Reading an antibody interface on a MarR family regulator

The starting design is an antibody Fv set against a DNA-binding MarR family transcriptional regulator from Actinomycetes. Every structure here, and every gain, loss or unchanged result, is estimated by computation rather than measured.

Target: MISFGPELVGRTEKTLGALLHRNLVDTGLDEREYVTLRVASTLTSTEDLSDAVFARAHFTEAAELVATLTERGLLSHGRLSPTGSALLDRILSRAAGQSAAIWSGLPDADVATTTRVLNTVLARADAVLSE

Starting design: VH: EVQLLESGGGLVQPGGSLRLSCAASGFTISNNAMSWVRQAPGKGLEWVSTISKSFGKTYDAESVKGRFTISRDNSKNTLYLQMNSLRAEDTAVYYCAKLDFDPDNPMGGDYFDPWGQGTLVTVSS VL: QSALTQPRSVSGSPGQSVTISCTGTRSDVGNFNYVSWYQQHPGKAPKVIIYDDSKRPSGVPDRFSGSKSGNTASLTISGLQAEDEADYYCSALGSERWLFGGGTKVTVL

Predicted starting complex, target first:
Amino acid sequence: MISFGPELVGRTEKTLGALLHRNLVDTGLDEREYVTLRVASTLTSTEDLSDAVFARAHFTEAAELVATLTERGLLSHGRLSPTGSALLDRILSRAAGQSAAIWSGLPDADVATTTRVLNTVLARADAVLSE
Amino acid sequence: EVQLLESGGGLVQPGGSLRLSCAASGFTISNNAMSWVRQAPGKGLEWVSTISKSFGKTYDAESVKGRFTISRDNSKNTLYLQMNSLRAEDTAVYYCAKLDFDPDNPMGGDYFDPWGQGTLVTVSS
Amino acid sequence: QSALTQPRSVSGSPGQSVTISCTGTRSDVGNFNYVSWYQQHPGKAPKVIIYDDSKRPSGVPDRFSGSKSGNTASLTISGLQAEDEADYYCSALGSERWLFGGGTKVTVL
């Protein structure tokens, strides 16, 4: 059992990332491109996509990723295109059974506590990063 | 059994508004992209609007952009089309359709399956 | 004017084959855009008969076949039967919107 802390969070992220790579096989996307499309899917009307990708994913190549995905027709005018949205939905549908196996059935109280704690850690890490 | 049932069509004057509903059964509407497709009398099929599955992104045909709004109510398992500033050229049968794809070929395309029976909208003085 | 070009009508006698073309731009129909085909009998909703250029849904007879070459998709109905008399539409998702062809009326003589 891994104790709560950076190792547990990191191992969890790496393991979920390995599943993501498997689900991206034959999609024509790598992980950074997929994450860029995911950021685009939640972008508010006032946000700039390149800025949001850099802020949320810390990709220094955010502008290049946006340009590449735009040339492929997956983004349009800094937003998710209908083609990009359809591709993203198909990838998420491929992952749906895995997602259910991993995330369903967790006790509500544990999920609520984990949410609060991880958001606290995230906010503190973001504050340190901004110094 | 997967079914789609449209309602809310009728006669409306130019400049008027109408809200169409599409009740889904046999599947969860939030787990699928959904579309409205219309057909003017004696004419072909014309795509109107799509709402995406995962994040509710909406895409509208240029002819209806700014006037029509696709939406869904997941608690009622129902798709809507709010139509404002209606024009005579909006007269058509309006179909609700689910977008589907082959789960064994996620790099394939989406296609419309199933379709509802349609509801007639007539825009006339 | 539709973004995908289909012939207005085709006809054939029972047992013959007819082919319906669907032509678009490279960006709308080419290697990256899958084509689907819909059959519509009078007064009825459309029904998908071909998806992913050439695949048939369960329950669609194997006399219906689809193909795509370059910017043109084709629907072929072999062994033509009276119930095949209907309107047929192709469709593809372009980069900005869903597209339909203008429709083709198949007449069985």
């Amino acid at each position: 059992m891994i104790s709560f802390g950076p190792e547990l969070v990191g191992r969890t992220e790496k393991t979920l990332g390995a599943l993501l790579h498997r689900n991206l096989v034959d999609t024509g996307l790598d992980e950074r491109e997929y994450v860029t499309l995911r950021v685009a899917s939640t972008l508010t009307s006032t946000e700039d996509l390149s800025d949001a990708v850099f802020a949320r994913a810390h990709f220094t190549e955010a502008a290049e990723l946006v340009a590449t995905l735009t040339e492929r027709g997956l983004l349009s005018h800094g937003r998710l295109s209908p083609t990009g949205s359809a591709l993203l939905d198909r990838i998420l549908s491929r992952a749906a059974g895995q997602s259910a196996a991993i995330w369903s059935g967790l006790p509500d109280a544990d999920v609520a506590t984990t949410t609060r704690v991880l958001n606290t850690v995230l906010a503190r890490a973001d504050a340190v990063l901004s110094e | 059994e997967v079914q789609l049932l449209e309602s809310g069509g009728g006669l409306v004057q130019p400049g008027g508004s109408l809200r169409l509903s599409c009740a889904a059964s046999g599947f969860t509407i939030s787990n699928n992209a959904m579309s409205w497709v219309r057909q003017a009398p004696g004419k072909g099929l014309e795509w109107v609007s799509t709402i995406s599955k995962s994040f509710g992104k909406t895409y509208d045909a240029e002819s209806v952009k700014g006037r029509f709004t696709i939406s869904r109510d997941n608690s009622k398992n129902t798709l809507y089309l709010q139509m404002n500033s209606l024009r005579a050229e909006d007269t058509a049968v309006y179909y609700c359709a689910k977008l589907d794809f082959d789960p064994d070929n996620p790099m394939g395309g989406d296609y419309f399956d199933p379709w509802g029976q349609g509801t007639l909208v007539t825009v006339s003085s | 004017q539709s973004a995908l070009t289909q012939p207005r009508s085709v006809s054939g006698s029972p047992g013959q084959s007819v082919t319906i073309s669907c032509t678009g731009t490279r960006s709308d129909v080419g290697n990256f855009n899958y084509v689907s085909w819909y059959q519509q009998h009078p007064g009825k909703a459309p029904k998908v008969i071909i998806y992913d250029d050439s695949k048939r849904p369960s329950g669609v007879p194997d006399r219906f076949s689809g193909s795509k070459s370059g910017n043109t998709a084709s629907l072929t109905i072999s062994g033509l039967q009276a119930e095949d008399e209907a309107d047929y539409y192709c469709s593809a998702l372009g980069s900005e919107r869903w597209l339909f062809g203008g429709g083709t009326k198949v007449t069985v003589l």

Heavy- and light-chain residues carry the prefixes H: and L:, and unprefixed residues belong to the target. Numbering runs sequentially along each chain.

The Fv sits mainly on the target helix spanning Thr83 to Arg94. In CDR-H2, H:Lys53 and H:Ser54 hydrogen-bond to Asp89, while H:Phe55 and H:Tyr59 pack nearby. CDR-H3 gathers around Arg90, which forms a salt bridge with H:Asp110, and CDR-L3 covers Pro82 and Thr83. Each mutant is built on the baseline, the best design so far, and compared with it.

Problem: L:Phe32, in CDR-L1, has no steady contact with the target. What does L:F32Y do?

Solution: Computed binding stays about level, and the baseline stands. The tyrosine finds no lasting partner either, so its added hydroxyl probably has little to act on.

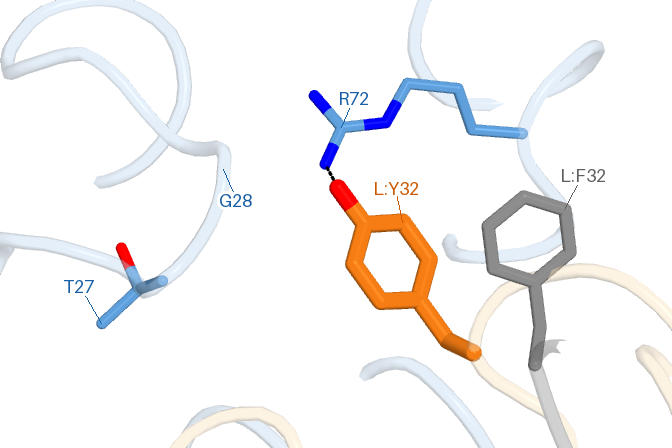
L:F32Y near Thr27, Gly28 and Arg72, with the old side chain gray, the new one orange and target residues blue. These views use one predicted model apiece and draw its polar contacts as dashes; some don't hold up in repeat predictions, and the text doesn't count them.

Problem: H:Tyr59 hydrogen-bonds to the backbone of Leu80 and Ser81 and packs against Ser81, Pro82 and Ser85. In CDR-L3, the L:Gly94 backbone bonds to Thr83, and L:Ser95 grazes the target around Pro82. What follows from H:Y59N, L:G94R and L:S95R together?

Solution: The predicted effect is strongly negative, and the edits are dropped. No reliable binding pose emerges. Asparagine may be too short to replace the tyrosine, and two arginines may crowd the loop, but their effects cannot be separated.

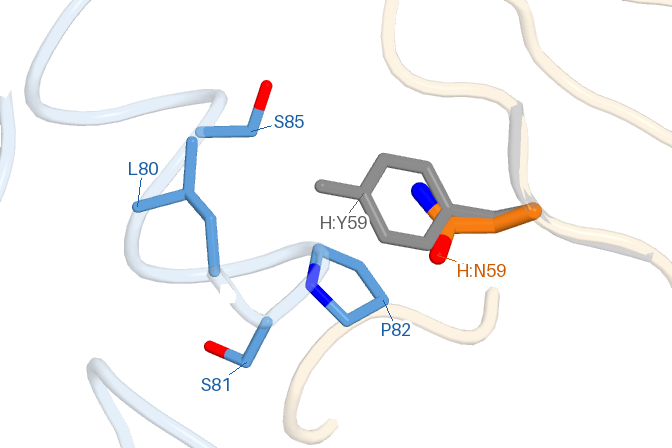
H:Y59N beside Leu80, Ser81, Pro82 and Ser85, with the mutant laid onto the baseline's pose.

Problem: H:Phe55 rests against Ser41, Thr42, Leu88 and Leu92. H:Lys57 touches Ser41 and bonds to its backbone, and L:Leu93 lies on Pro82 and Thr83. How does a mutant with H:F55Y, H:K57G and L:L93I fare?

Solution: It underperforms badly in silico and is set aside. The model cannot place it with confidence. A hydroxyl near leucines, a more flexible CDR-H2 and altered branching against Pro82 are all possible causes.

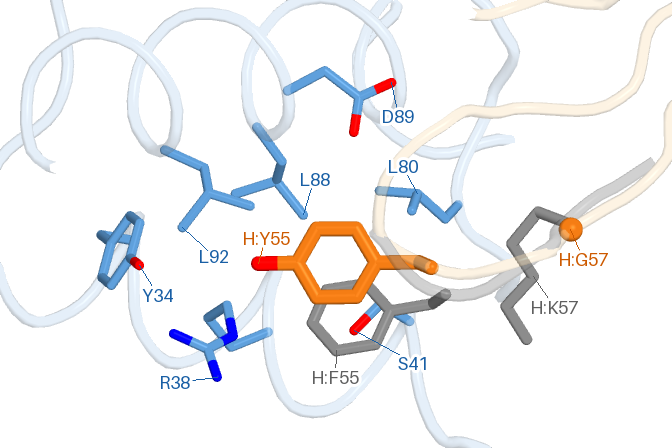
H:F55Y and H:K57G among Arg38, Ser41, Leu80, Leu88 and Leu92.

Problem: What happens with L:L93E alone, at the leucine that covers Pro82 and Thr83?

Solution: This mutant is expected to be a much weaker binder, so leucine stays. With no trustworthy pose, the reason is an inference: the proline ring and threonine methyl offer a nonpolar surface, where a carboxylate would shed water without gaining a countercharge.

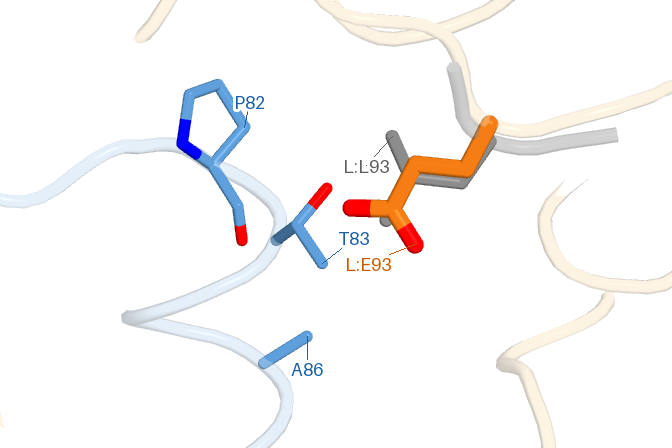
L:L93E next to Pro82, Thr83 and Ala86.

Problem: H:Phe101, in CDR-H3, lies against Arg90, and H:Phe55 touches the patch around Leu88 and Leu92. What comes of pairing H:F55Y with H:F101D?

Solution: Computed binding goes down sharply, and neither edit is kept. The pose is again uncertain. Aspartate could in principle pair with Arg90, but H:Asp110 already does so, and the ring's packing is given up. The tyrosine could equally be responsible.

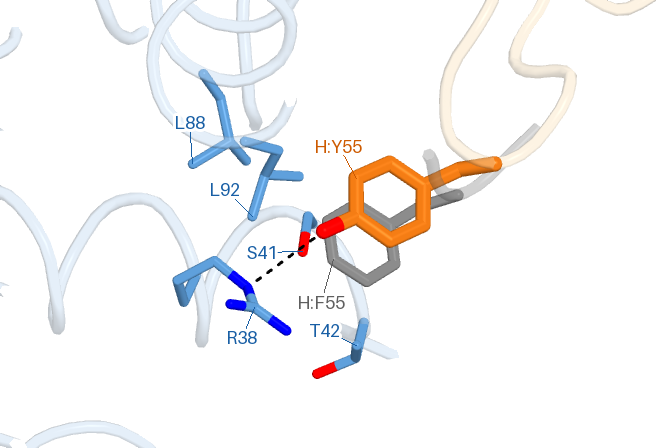
H:F55Y amid Arg38, Ser41, Thr42, Leu88 and Leu92.

Problem: H:Met107 leans on the target loop at Asp26 and Thr27, while L:Ser95 only brushes the surface. What is the effect of H:M107S with L:S95T?

Solution: The mutant outperforms in silico and becomes the baseline. H:Ser107 still packs against Thr27 and adds a hydrogen bond to the Asp26 backbone, while L:Thr95 just skims Ser81 and Pro82. A small polar residue plausibly suits this polar loop, although neither edit is tested alone.

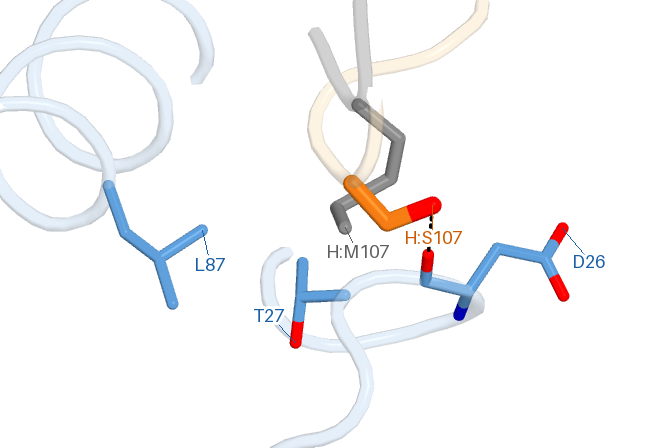
H:M107S beside Asp26, Thr27 and Leu87.

Problem: H:Phe55 now contacts Arg38, Ser41, Leu88 and Leu92. H:Phe101 touches Arg90 and Ser93, and the H:Gly108 backbone bonds to Arg90. Where do H:F55Y, H:F101T and H:G108A lead?

Solution: They lead to a far weaker predicted binder, which is discarded. No dependable pose is found. Every mutant carrying H:F55Y has fallen steeply, suggesting that the site tolerates a hydroxyl poorly, though the edit never appears alone. Alanine might also disturb a backbone shape that glycine allows.

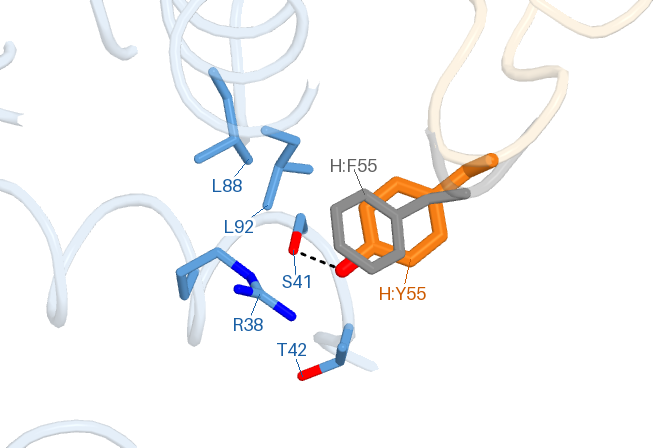
H:F55Y with Arg38, Ser41, Thr42, Leu88 and Leu92.

Problem: H:Pro106, in CDR-H3, packs against Arg94 and bonds through its backbone to Arg90. What does H:P106L change?

Solution: The predicted effect is positive, and this is the new baseline. Leucine keeps the Arg90 bond, adds a backbone bond to Asp26, and packs against Asp26, Thr27, Arg90, Ile91 and Arg94. Nearby, the H:Pro103 backbone now bonds to Arg94, and H:Ser107 pairs backbone to backbone with Asp26. H:Lys53 trades its Ser93 hydrogen bond for packing.

Leucine probably fills the space between the target's loop and helix better than proline does. It also has a backbone NH available for bonding, which proline lacks.

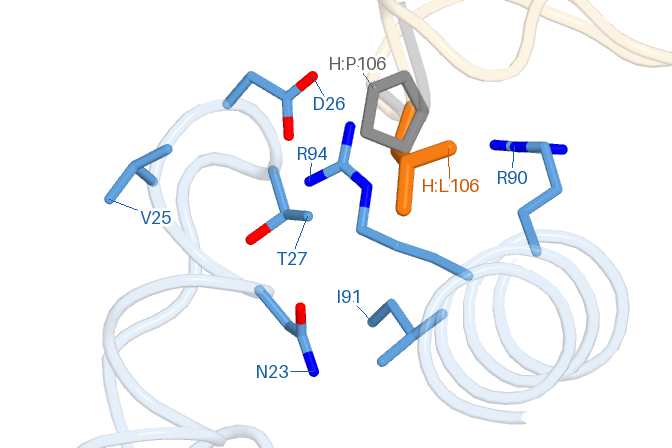
H:P106L among Asp26, Thr27, Arg90, Ile91 and Arg94.

Problem: H:Asp104 makes only glancing contact with Asp26 and Arg94. Does reversing its charge with H:D104K matter?

Solution: The predicted effect is neutral, so aspartate remains. Lysine grazes the same residues, suggesting that this position is too peripheral for its charge to count.

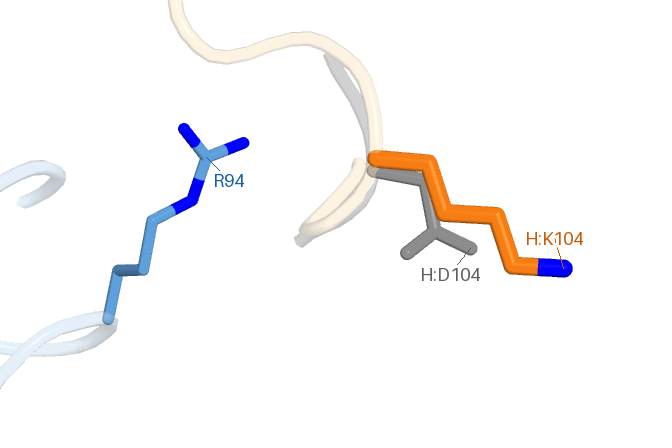
H:D104K near Arg94.

Problem: H:Lys57 packs and bonds at Ser41, the H:Pro103 backbone bonds to Arg94, and L:Asn31, in CDR-L1, has no stable contact. How do H:K57L, H:P103K and L:N31K perform together?

Solution: Computed binding goes up, and all three edits enter the baseline. H:Leu57 leaves Ser41 for nonpolar packing against Leu80, H:Lys103 retains the backbone bond to Arg94, and L:Lys31 reaches Arg72. That last contact joins like charges, so it presumably involves their hydrocarbon stems. The new packing may explain the gain, but no single edit can claim it.

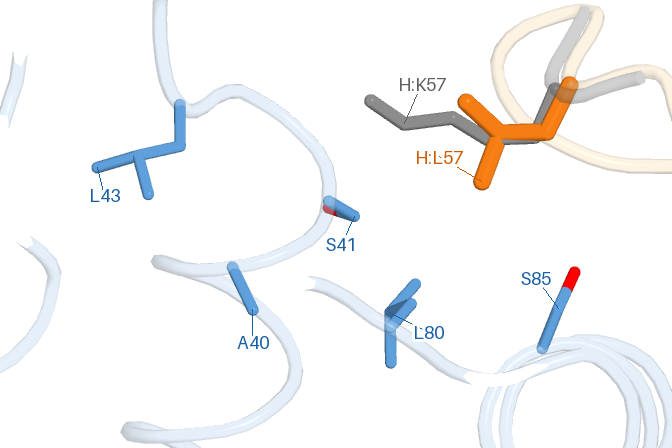
H:K57L near Ala40, Ser41, Leu43, Leu80 and Ser85.

Problem: H:Tyr59 bonds to the Ser81 backbone and covers Ser81, Pro82 and Ser85. L:Glu96 hydrogen-bonds to Ser76, and L:Arg97 lightly touches Pro82. What about H:Y59R, L:E96R and L:R97K?

Solution: The mutant underperforms by a wide margin in silico, leaving the baseline in place. It yields no credible pose. As with asparagine earlier, losing the ring at H:59 may cost the fit against Pro82, though reversing the charge beside Ser76 could also contribute.

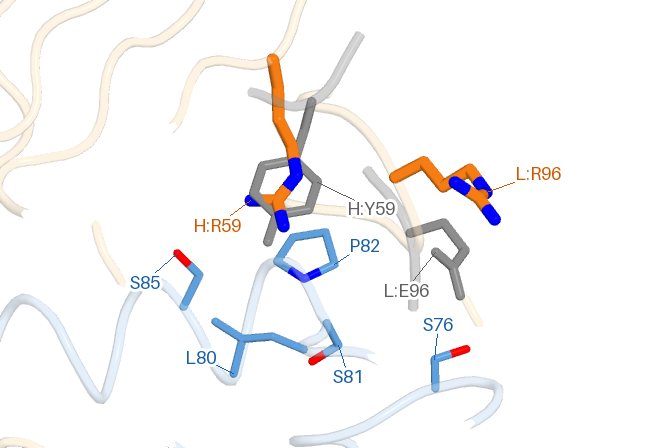
H:Y59R and L:E96R beside Ser76, Leu80, Ser81, Pro82 and Ser85.

Problem: H:Asn31, in CDR-H1, sits at the fringe of the interface by Ser93. What results from H:N31D?

Solution: Computed binding hardly moves, and the edit is not adopted. Aspartate stays just as marginal, apparently without a partner for its charge.

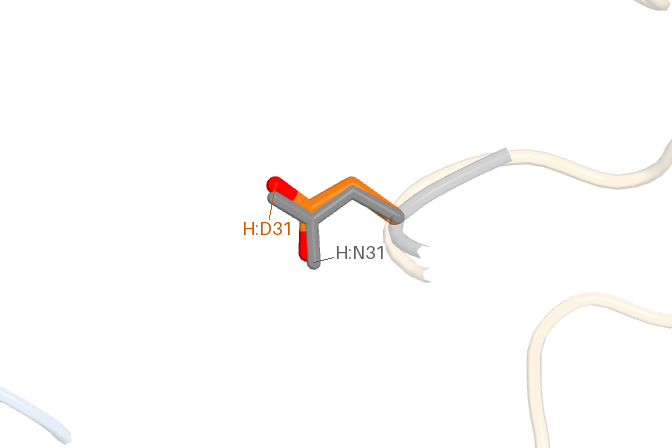
H:N31D, with no target residue close enough to draw.

Problem: H:Asp104 still skirts Asp26 and Arg94. What if H:D104A trims it to a methyl group?

Solution: The mutant is expected to bind about as well as the baseline, which is retained. Alanine makes the same faint contacts. Acidic, basic and small nonpolar residues all fare alike here, so the side chain probably contributes little.

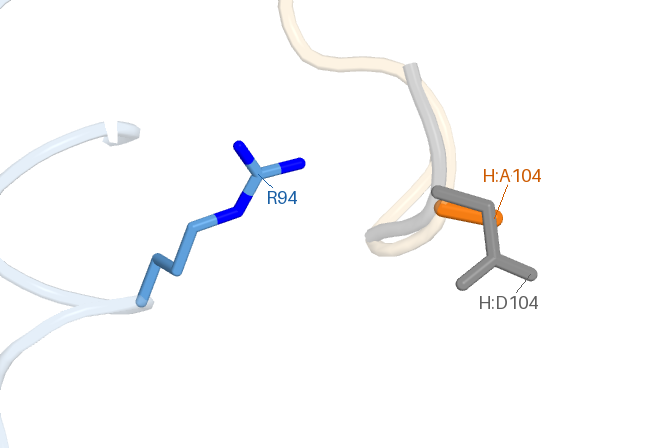
H:D104A near Arg94.

Problem: H:Lys53 bonds through its backbone to Asp89 and packs against Asp89 and Ser93. H:Phe101 rests on Arg90 and Ser93, and H:Ser107 shares a backbone bond with Asp26. What do H:K53Q, H:F101T and H:S107N produce?

Solution: This mutant is expected to be a weaker binder and is not carried forward. H:Gln53 holds on to Asp89 and hydrogen-bonds to Ser93, H:Thr101 touches only Arg90, and H:Asn107 bonds to the Asp26 backbone and packs against Thr27. L:Trp98 gains contact with Pro82, but H:Leu106 loses its Asp26 bond and its packing on Thr27 and Ile91.

That loosening may explain the decline, as may removing a positive charge beside Asp89. Because a pose survives with H:F101T, that edit alone is unlikely to explain the earlier collapse with H:F55Y and H:G108A.

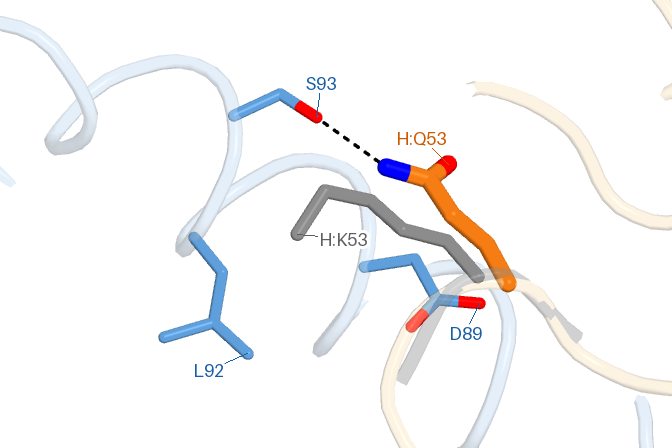
H:K53Q beside Asp89, Leu92 and Ser93.

The best design overall carries H:K57L, H:P103K, H:P106L, H:M107S, L:N31K and L:S95T. It far outperforms the start in silico, with a confidently modelled interface.

Final design: VH: EVQLLESGGGLVQPGGSLRLSCAASGFTISNNAMSWVRQAPGKGLEWVSTISKSFGLTYDAESVKGRFTISRDNSKNTLYLQMNSLRAEDTAVYYCAKLDFDKDNLSGGDYFDPWGQGTLVTVSS VL: QSALTQPRSVSGSPGQSVTISCTGTRSDVGKFNYVSWYQQHPGKAPKVIIYDDSKRPSGVPDRFSGSKSGNTASLTISGLQAEDEADYYCSALGTERWLFGGGTKVTVL

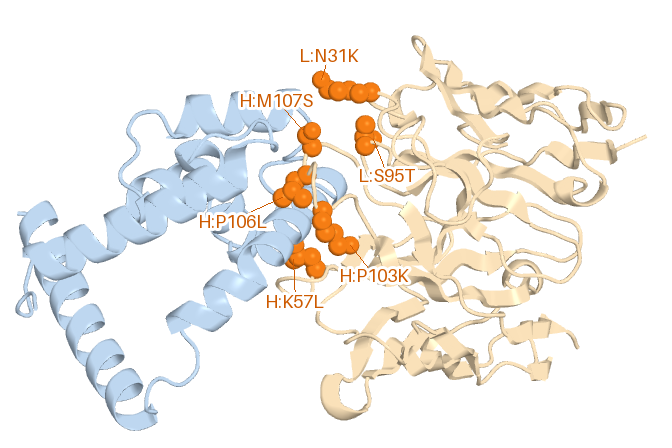
The final complex, with the target pale blue, the binder pale orange and side chains that differ from the start shown as orange spheres.

The predictions favor polar anchors on the target's helix: H:Lys53 and H:Ser54 at Asp89, and H:Asp110 and the CDR-H3 backbone at Arg90. Around these they favor close packing, most clearly from leucine at H:106, against Thr27 and Ile91, and at L:93, against Pro82 and Thr83. With less certainty, they favor aromatic rings at H:Phe55, H:Tyr59 and H:Phe101, leucine at H:57 facing Leu80, and a small polar residue at H:107 beside Asp26.

They argue against an acidic side chain at L:93 and, from combined edits only, against tyrosine at H:55, replacing H:Tyr59, or adding arginines to CDR-L3. The edits tried at the fringe positions H:31, H:104 and L:32 make little predicted difference.